Researcher: The target is a RidA family protein from Pseudomonadota: MQFINPEQVLAPQGGYSNSVVSGDLIFVAGQVGVDAQMKFTGSAGMADQTRQTLANIEAILKAAHAGLEDVVSATVFVSDFAAYKEFDRVWTECFGAHRPARATVRAELVLPQLLVEIQVIARRPANAEHA

The starting antibody Fv, numbered sequentially along each chain, is: VH: EVQLQESGPSLVKPSQTLSLTCSVTGDSVTNHHGSWIRKFPGNKLEYMGYIDHSGDTGYHPSLKSRISITRDTSKNQYYLQLNSVTTEDTATYYCARNQGKYWGQGTSVTVSS VL: DIVLTQSPATLSVTPGDSVSLSCRASQSIGTLLHWYQQKSHESPRLLIKYAFILMSGIPSRFSGSGSGTDFTLSINSVETEDFGMYFCQQTSSDISTFGGGTKLEIK

Modeller: All structures and binding effects here are computed, so experiments might show something different.

Researcher: The first step pairs heavy-chain Tyr50Asp with light-chain Ile53Leu. Tyr50 grazes target Arg89, and Ile53 rests on target Glu58 and Ala59. Is it true that predicted recognition suffers?

Modeller: Not true; it improves, giving a new parent sequence. Leu53 keeps the same partners. Asp50 forms a salt bridge with Arg89, while light-chain Asp94 loses its bridges to target Arg51 and Arg89. Either substitution could be responsible.

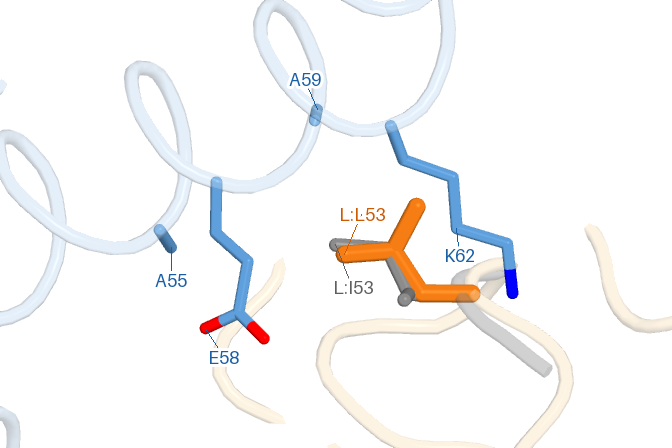
Light-chain Ile53Leu beside target Glu58 and Ala59, with the old side chain gray, the new orange and target residues blue. Dashes in these pictures mark polar contacts in a single prediction; the description keeps to bonds found in a majority of the models.

Researcher: Judge light-chain Leu32Val, in CDR-L1, where leucine meets target Thr41 and Arg51. Does predicted binding drop?

Modeller: Yes, sharply. Valine retains Arg51 but loses Thr41, and heavy-chain Asp52 stops packing against target Arg89. The shorter side chain probably fills this space less well.

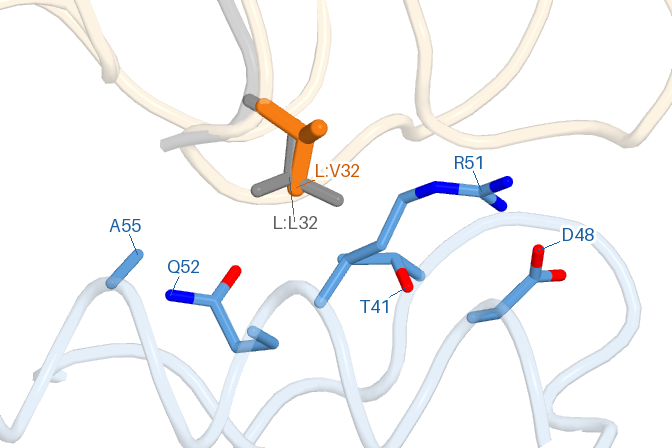
Light-chain Leu32Val near target Thr41 and Arg51.

Researcher: Heavy-chain Asn31 lies against target loop residue Ala97, their backbones hydrogen-bonded. With Asn31Gln, is predicted binding stronger or weaker?

Modeller: Much weaker, with no reliable docking arrangement. The longer side chain may not fit beside the loop.

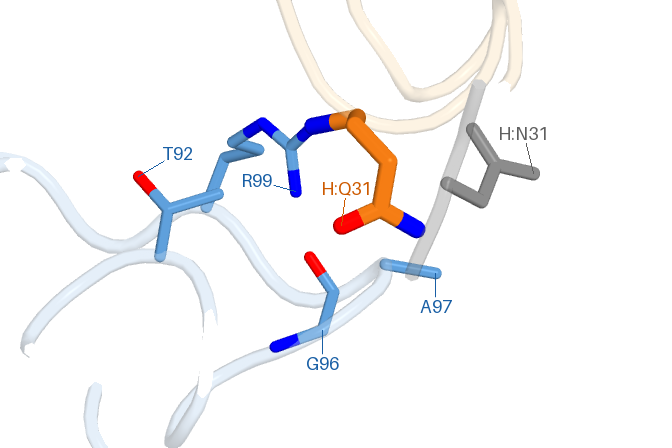
Heavy-chain Asn31Gln near target Gly96, Ala97 and Arg99.

Researcher: Heavy-chain Asp52, in CDR-H2, packs against target Arg89 and forms a salt bridge with it. Is Asp52Glu a predicted upgrade or downgrade?

Modeller: A large downgrade, and the complex becomes uncertain. The charge is unchanged, so the extra length presumably misplaces the carboxylate.

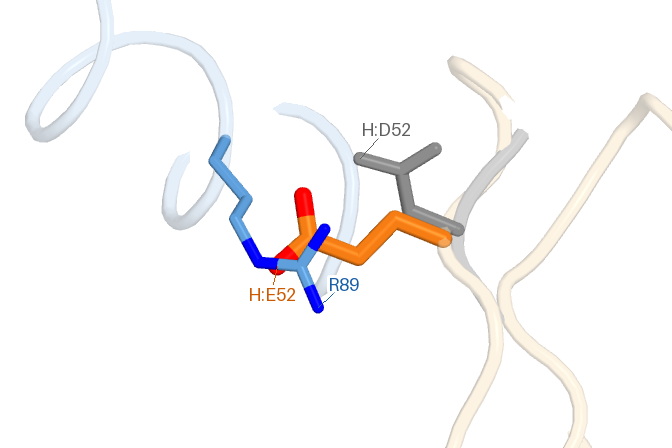
Heavy-chain Asp52Glu by target Arg89, overlaid on the parent's pose.

Researcher: Light-chain Leu53 sits on the target helix at Glu58 and Ala59. After Leu53Phe, does modelled binding go down?

Modeller: Yes, steeply, and no placement is convincing. Isoleucine and leucine both fit here, so a rigid aromatic ring may be too bulky.

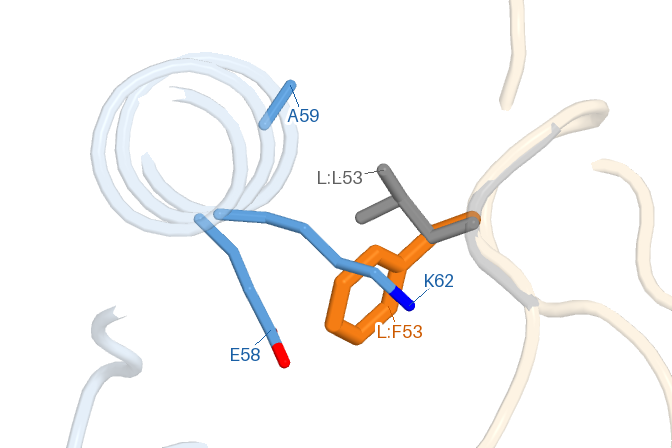
Light-chain Leu53Phe by target Glu58, Ala59 and Lys62, overlaid on the parent's pose.

Researcher: Take heavy-chain Asp56Arg with light-chain Lys49Arg. Asp56 skims target Lys85 and Arg89, while framework Lys49 pairs with target Glu58. These would impair predicted recognition: true?

Modeller: True, severely, leaving no trustworthy pose. Arg56 could repel its positive neighbours, or Arg49 could distort the salt bridge; this step cannot separate them.

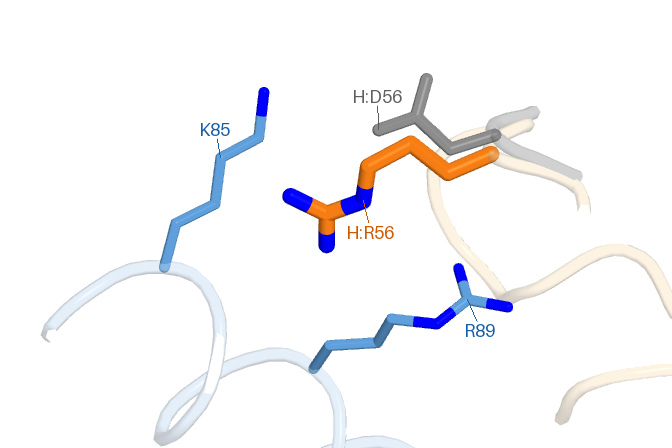
Heavy-chain Asp56Arg by target Lys85 and Arg89, overlaid on the parent's pose.

Researcher: Judge heavy-chain His32Gly with light-chain Phe52Ser. His32 touches target Gly96, and Phe52 covers target Gln8 and Ala59. Does computed binding drop?

Modeller: Yes, it drops. Gly32 has no stable partner, and Ser52 hydrogen-bonds to Gln8 but leaves Ala59. Light-chain Ser92 also loses its hydrogen bond to target Asp48. The new contacts, including some elsewhere, apparently cannot replace the rings' packing.

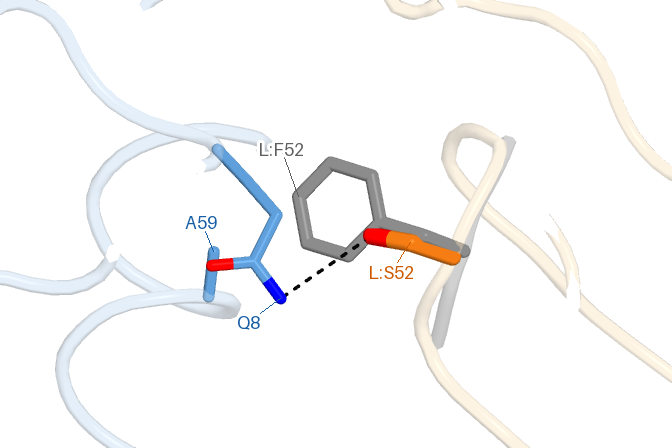
Light-chain Phe52Ser near target Gln8 and Ala59.

Researcher: And light-chain Phe52Trp alone, at that same Gln8 and Ala59 patch: stronger or weaker in the prediction?

Modeller: Far weaker. Tryptophan keeps both partners, and light-chain Tyr50 gains target Glu58, but the Ser92 bond to Asp48 disappears. The larger ring may shift the light chain, though the contacts hardly explain so large a loss.

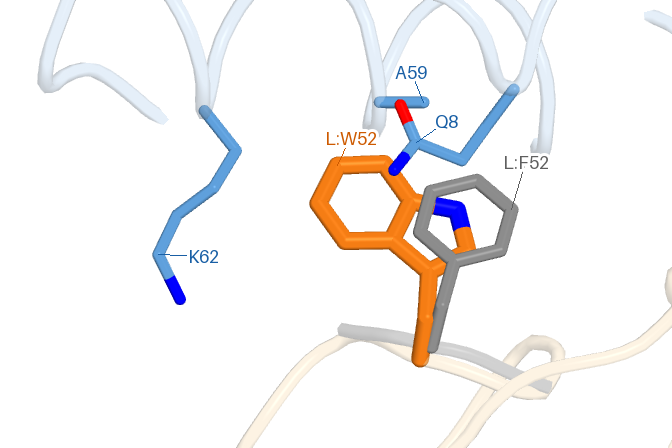
Light-chain Phe52Trp near target Gln8, Ala59 and Lys62.

Researcher: Heavy-chain Gln99, in CDR-H3, leans on target Glu93 and Cys94. For expected binding, is Gln99Met an upgrade or a downgrade?

Modeller: An upgrade, and it joins the parent sequence. Methionine touches the same residues. Its flexible, nonpolar side chain probably suits cysteine and glutamate's carbon stem better than an amide does.

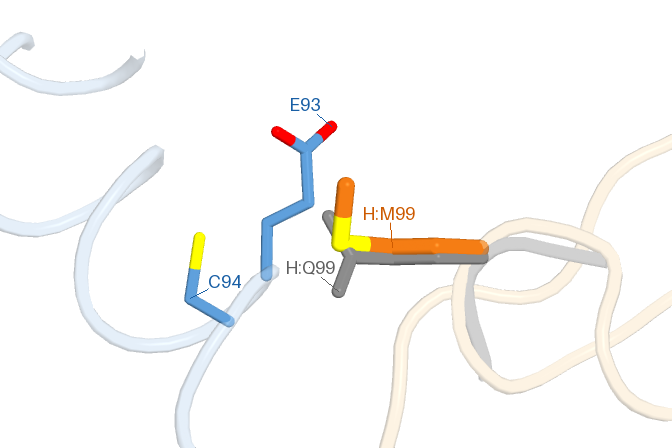
Heavy-chain Gln99Met against target Glu93 and Cys94.

Researcher: Does predicted binding go down with heavy-chain Asn31Leu, where asparagine meets target Ala97?

Modeller: No, it stays about level, so Asn31 remains. Leucine preserves the packing and backbone hydrogen bond, and heavy-chain His32 also reaches Ala97. Leucine branches like asparagine, unlike glutamine, suggesting that shape matters more than polarity.

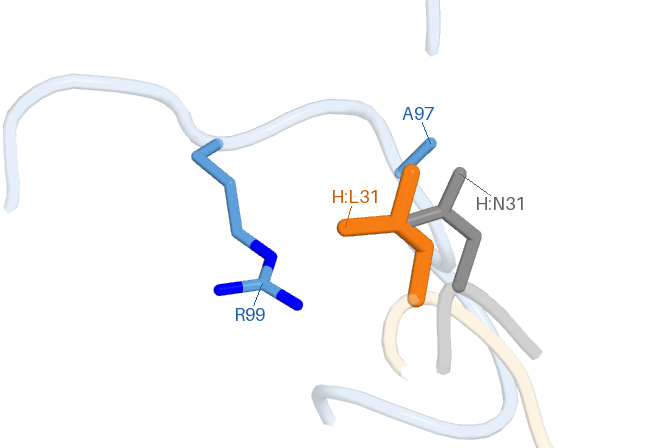
Heavy-chain Asn31Leu near target Ala97 and Arg99.

Researcher: Now heavy-chain Asn31Val, again beside Ala97, with light-chain Ser92Leu, whose backbone hydrogen-bonds to target Arg51. Would it be true to predict impaired recognition?

Modeller: Yes, badly impaired. Val31 contacts Gly96 and Ala97 but loses the backbone bond. Leu92 keeps its own and adds target Thr41, Gly42 and Asp48. However, hydrogen bonds to target Asp35, Gly42 and Thr92 vanish elsewhere, so either substitution may disturb the overall seating.

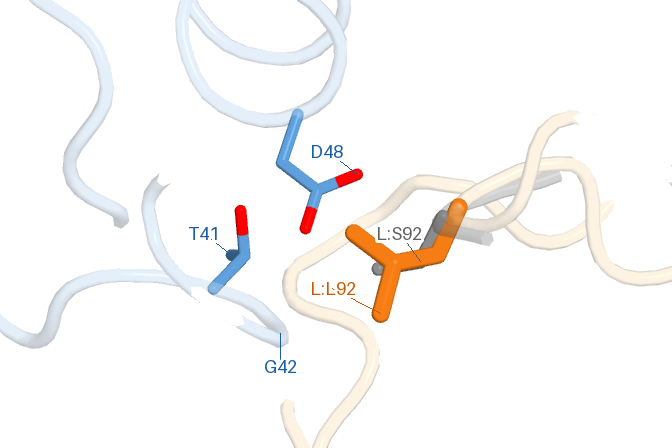
Light-chain Ser92Leu near target Thr41, Gly42 and Asp48.

Researcher: Judge heavy-chain Met99Gln with light-chain Phe52Ser. The old residues cover target Glu93 and Cys94, and Gln8 and Ala59, respectively. Does modelled binding drop?

Modeller: Yes, greatly. Gln99 only brushes its partners, and Ser52 scarcely reaches Gln8. Losing nonpolar packing at both sites is the likely cause.

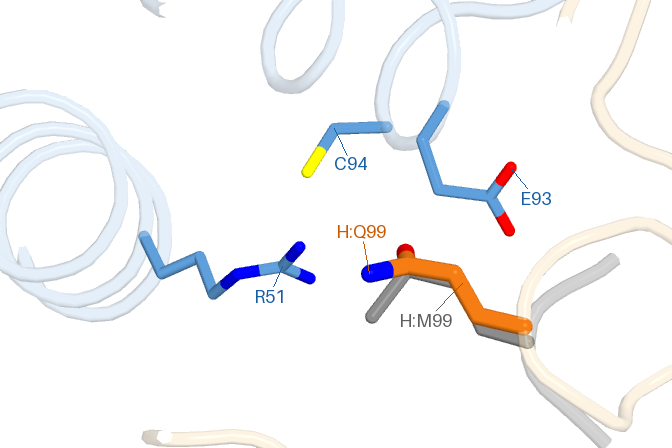
Heavy-chain Met99Gln near target Glu93 and Cys94.

Researcher: Light-chain Leu32 packs against target Arg51, which also bonds to the light-chain Ser92 backbone. With Leu32Ile and Ser92Asn, is predicted binding stronger or weaker?

Modeller: Weaker. Ile32 adds target Gln52 and Asn92 hydrogen-bonds to target Thr41, but heavy-chain His53 loses its bond to target Thr92, and light-chain Leu53 leaves target Lys62. Local gains may cost fit elsewhere.

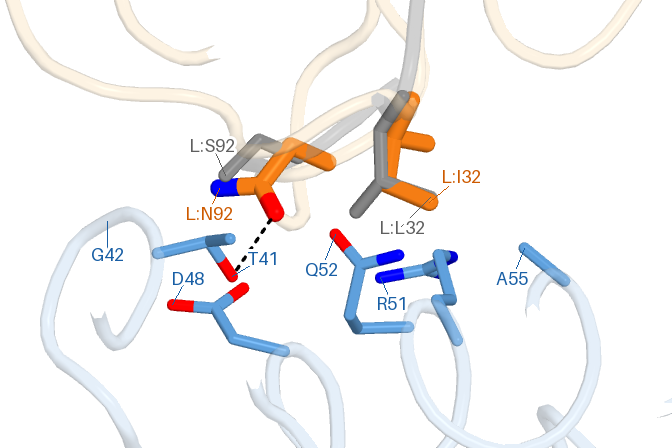
Light-chain Ser92Asn and Leu32Ile near target Thr41, Arg51 and Gln52.

Researcher: What about light-chain Leu32Val and Phe52Pro, replacing the residues on target Arg51 and on Gln8 and Ala59? A computed upgrade or downgrade?

Modeller: A large downgrade. Val32 touches Arg51 and Gln52, Pro52 keeps only Gln8, and light-chain Ser67 switches from target Asp35 to Gln37. Valine already fares poorly alone, so proline's share is unclear.

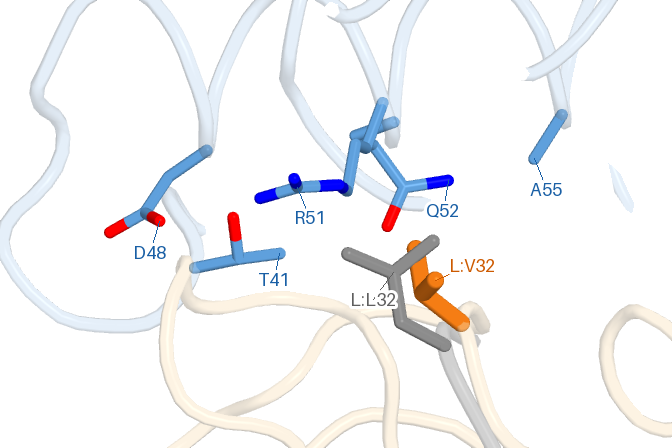
Light-chain Leu32Val near target Arg51 and Gln52.

Researcher: Heavy-chain Asp50 forms a salt bridge with target Arg89, and light-chain Thr91 just reaches target Arg51. After Asp50Tyr and Thr91Val, does predicted binding go down?

Modeller: No, it goes up, and both enter the parent sequence. Tyr50 and Val91 make only glancing contact with those arginines, and heavy-chain Asp52 also loses its Arg89 bridge. Meanwhile, light-chain Ser28 gains target Phe40 and Thr41, and Leu32 gains Gln52. The light chain may settle better, though neither substitution can take sole credit. The Asp50 bridge appears dispensable.

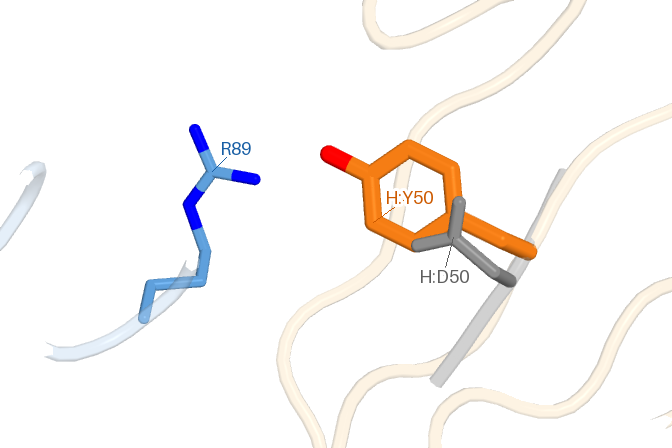
Heavy-chain Asp50Tyr beside target Arg89.

Researcher: On this parent, heavy-chain His32Gly and light-chain Phe52Ser remove the rings on target Gly96 and on Gln8 and Ala59. Predicted recognition would be impaired: true?

Modeller: True, heavily. Gly32 has no lasting contact, Ser52 merely grazes Gln8, and light-chain Ser28 loses Phe40 and Thr41. Probably at least one ring helps hold the antibody in position.

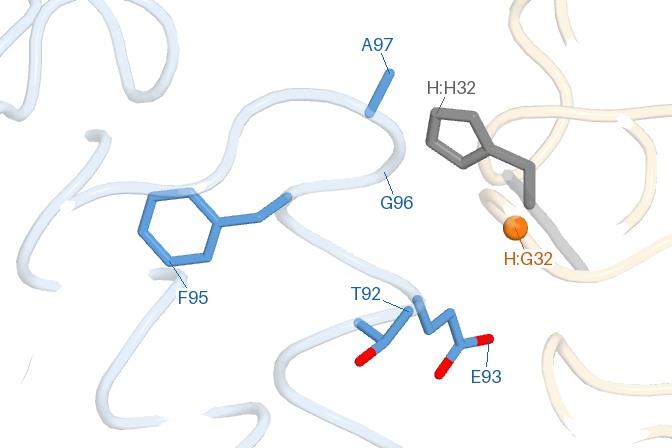
Heavy-chain His32Gly near target Gly96 and Ala97.

Researcher: Which design comes out best overall?

Modeller: The one with heavy-chain Gln99Met and light-chain Ile53Leu and Thr91Val, with heavy-chain Tyr50 restored. Its modelled interface is confident, and its predicted binding is far better than at the start: VH: EVQLQESGPSLVKPSQTLSLTCSVTGDSVTNHHGSWIRKFPGNKLEYMGYIDHSGDTGYHPSLKSRISITRDTSKNQYYLQLNSVTTEDTATYYCARNMGKYWGQGTSVTVSS VL: DIVLTQSPATLSVTPGDSVSLSCRASQSIGTLLHWYQQKSHESPRLLIKYAFLLMSGIPSRFSGSGSGTDFTLSINSVETEDFGMYFCQQVSSDISTFGGGTKLEIK

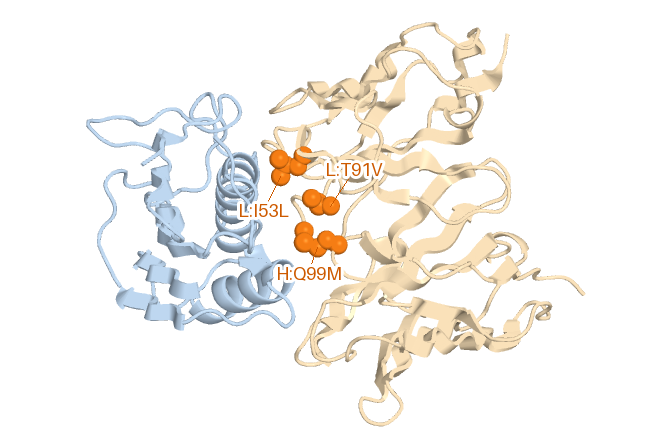
The whole final complex, target pale blue and binder pale orange, with side chains that differ from the start as orange spheres.

Researcher: What does this target want from a binder?

Modeller: The predictions favor closely fitting side chains along its helices. In the heavy chain, that means Met99 on target Glu93 and Cys94, the short Asp52 at Arg89, and asparagine or leucine at position 31 beside Ala97. His32 on target Gly96 seems worth keeping, though it is never changed alone.

In the light chain, they favor Leu32 on target Arg51 and Gln52, Phe52 over Gln8 and Ala59, and the aliphatic Leu53 along Glu58, Ala59 and Lys62. Polar support comes from light-chain Lys49 to target Glu58, Ser28 to the Phe40–Gly42 loop, Thr31 to Gln52, Ser92 to Asp48, and Asp94 to Arg51 and Arg89.

They disfavor lengthening heavy-chain Asn31 or Asp52, enlarging light-chain Phe52 or Leu53, shortening light-chain Leu32, and stripping away the contacting rings. An added hydrogen bond or salt bridge does not by itself improve predicted binding.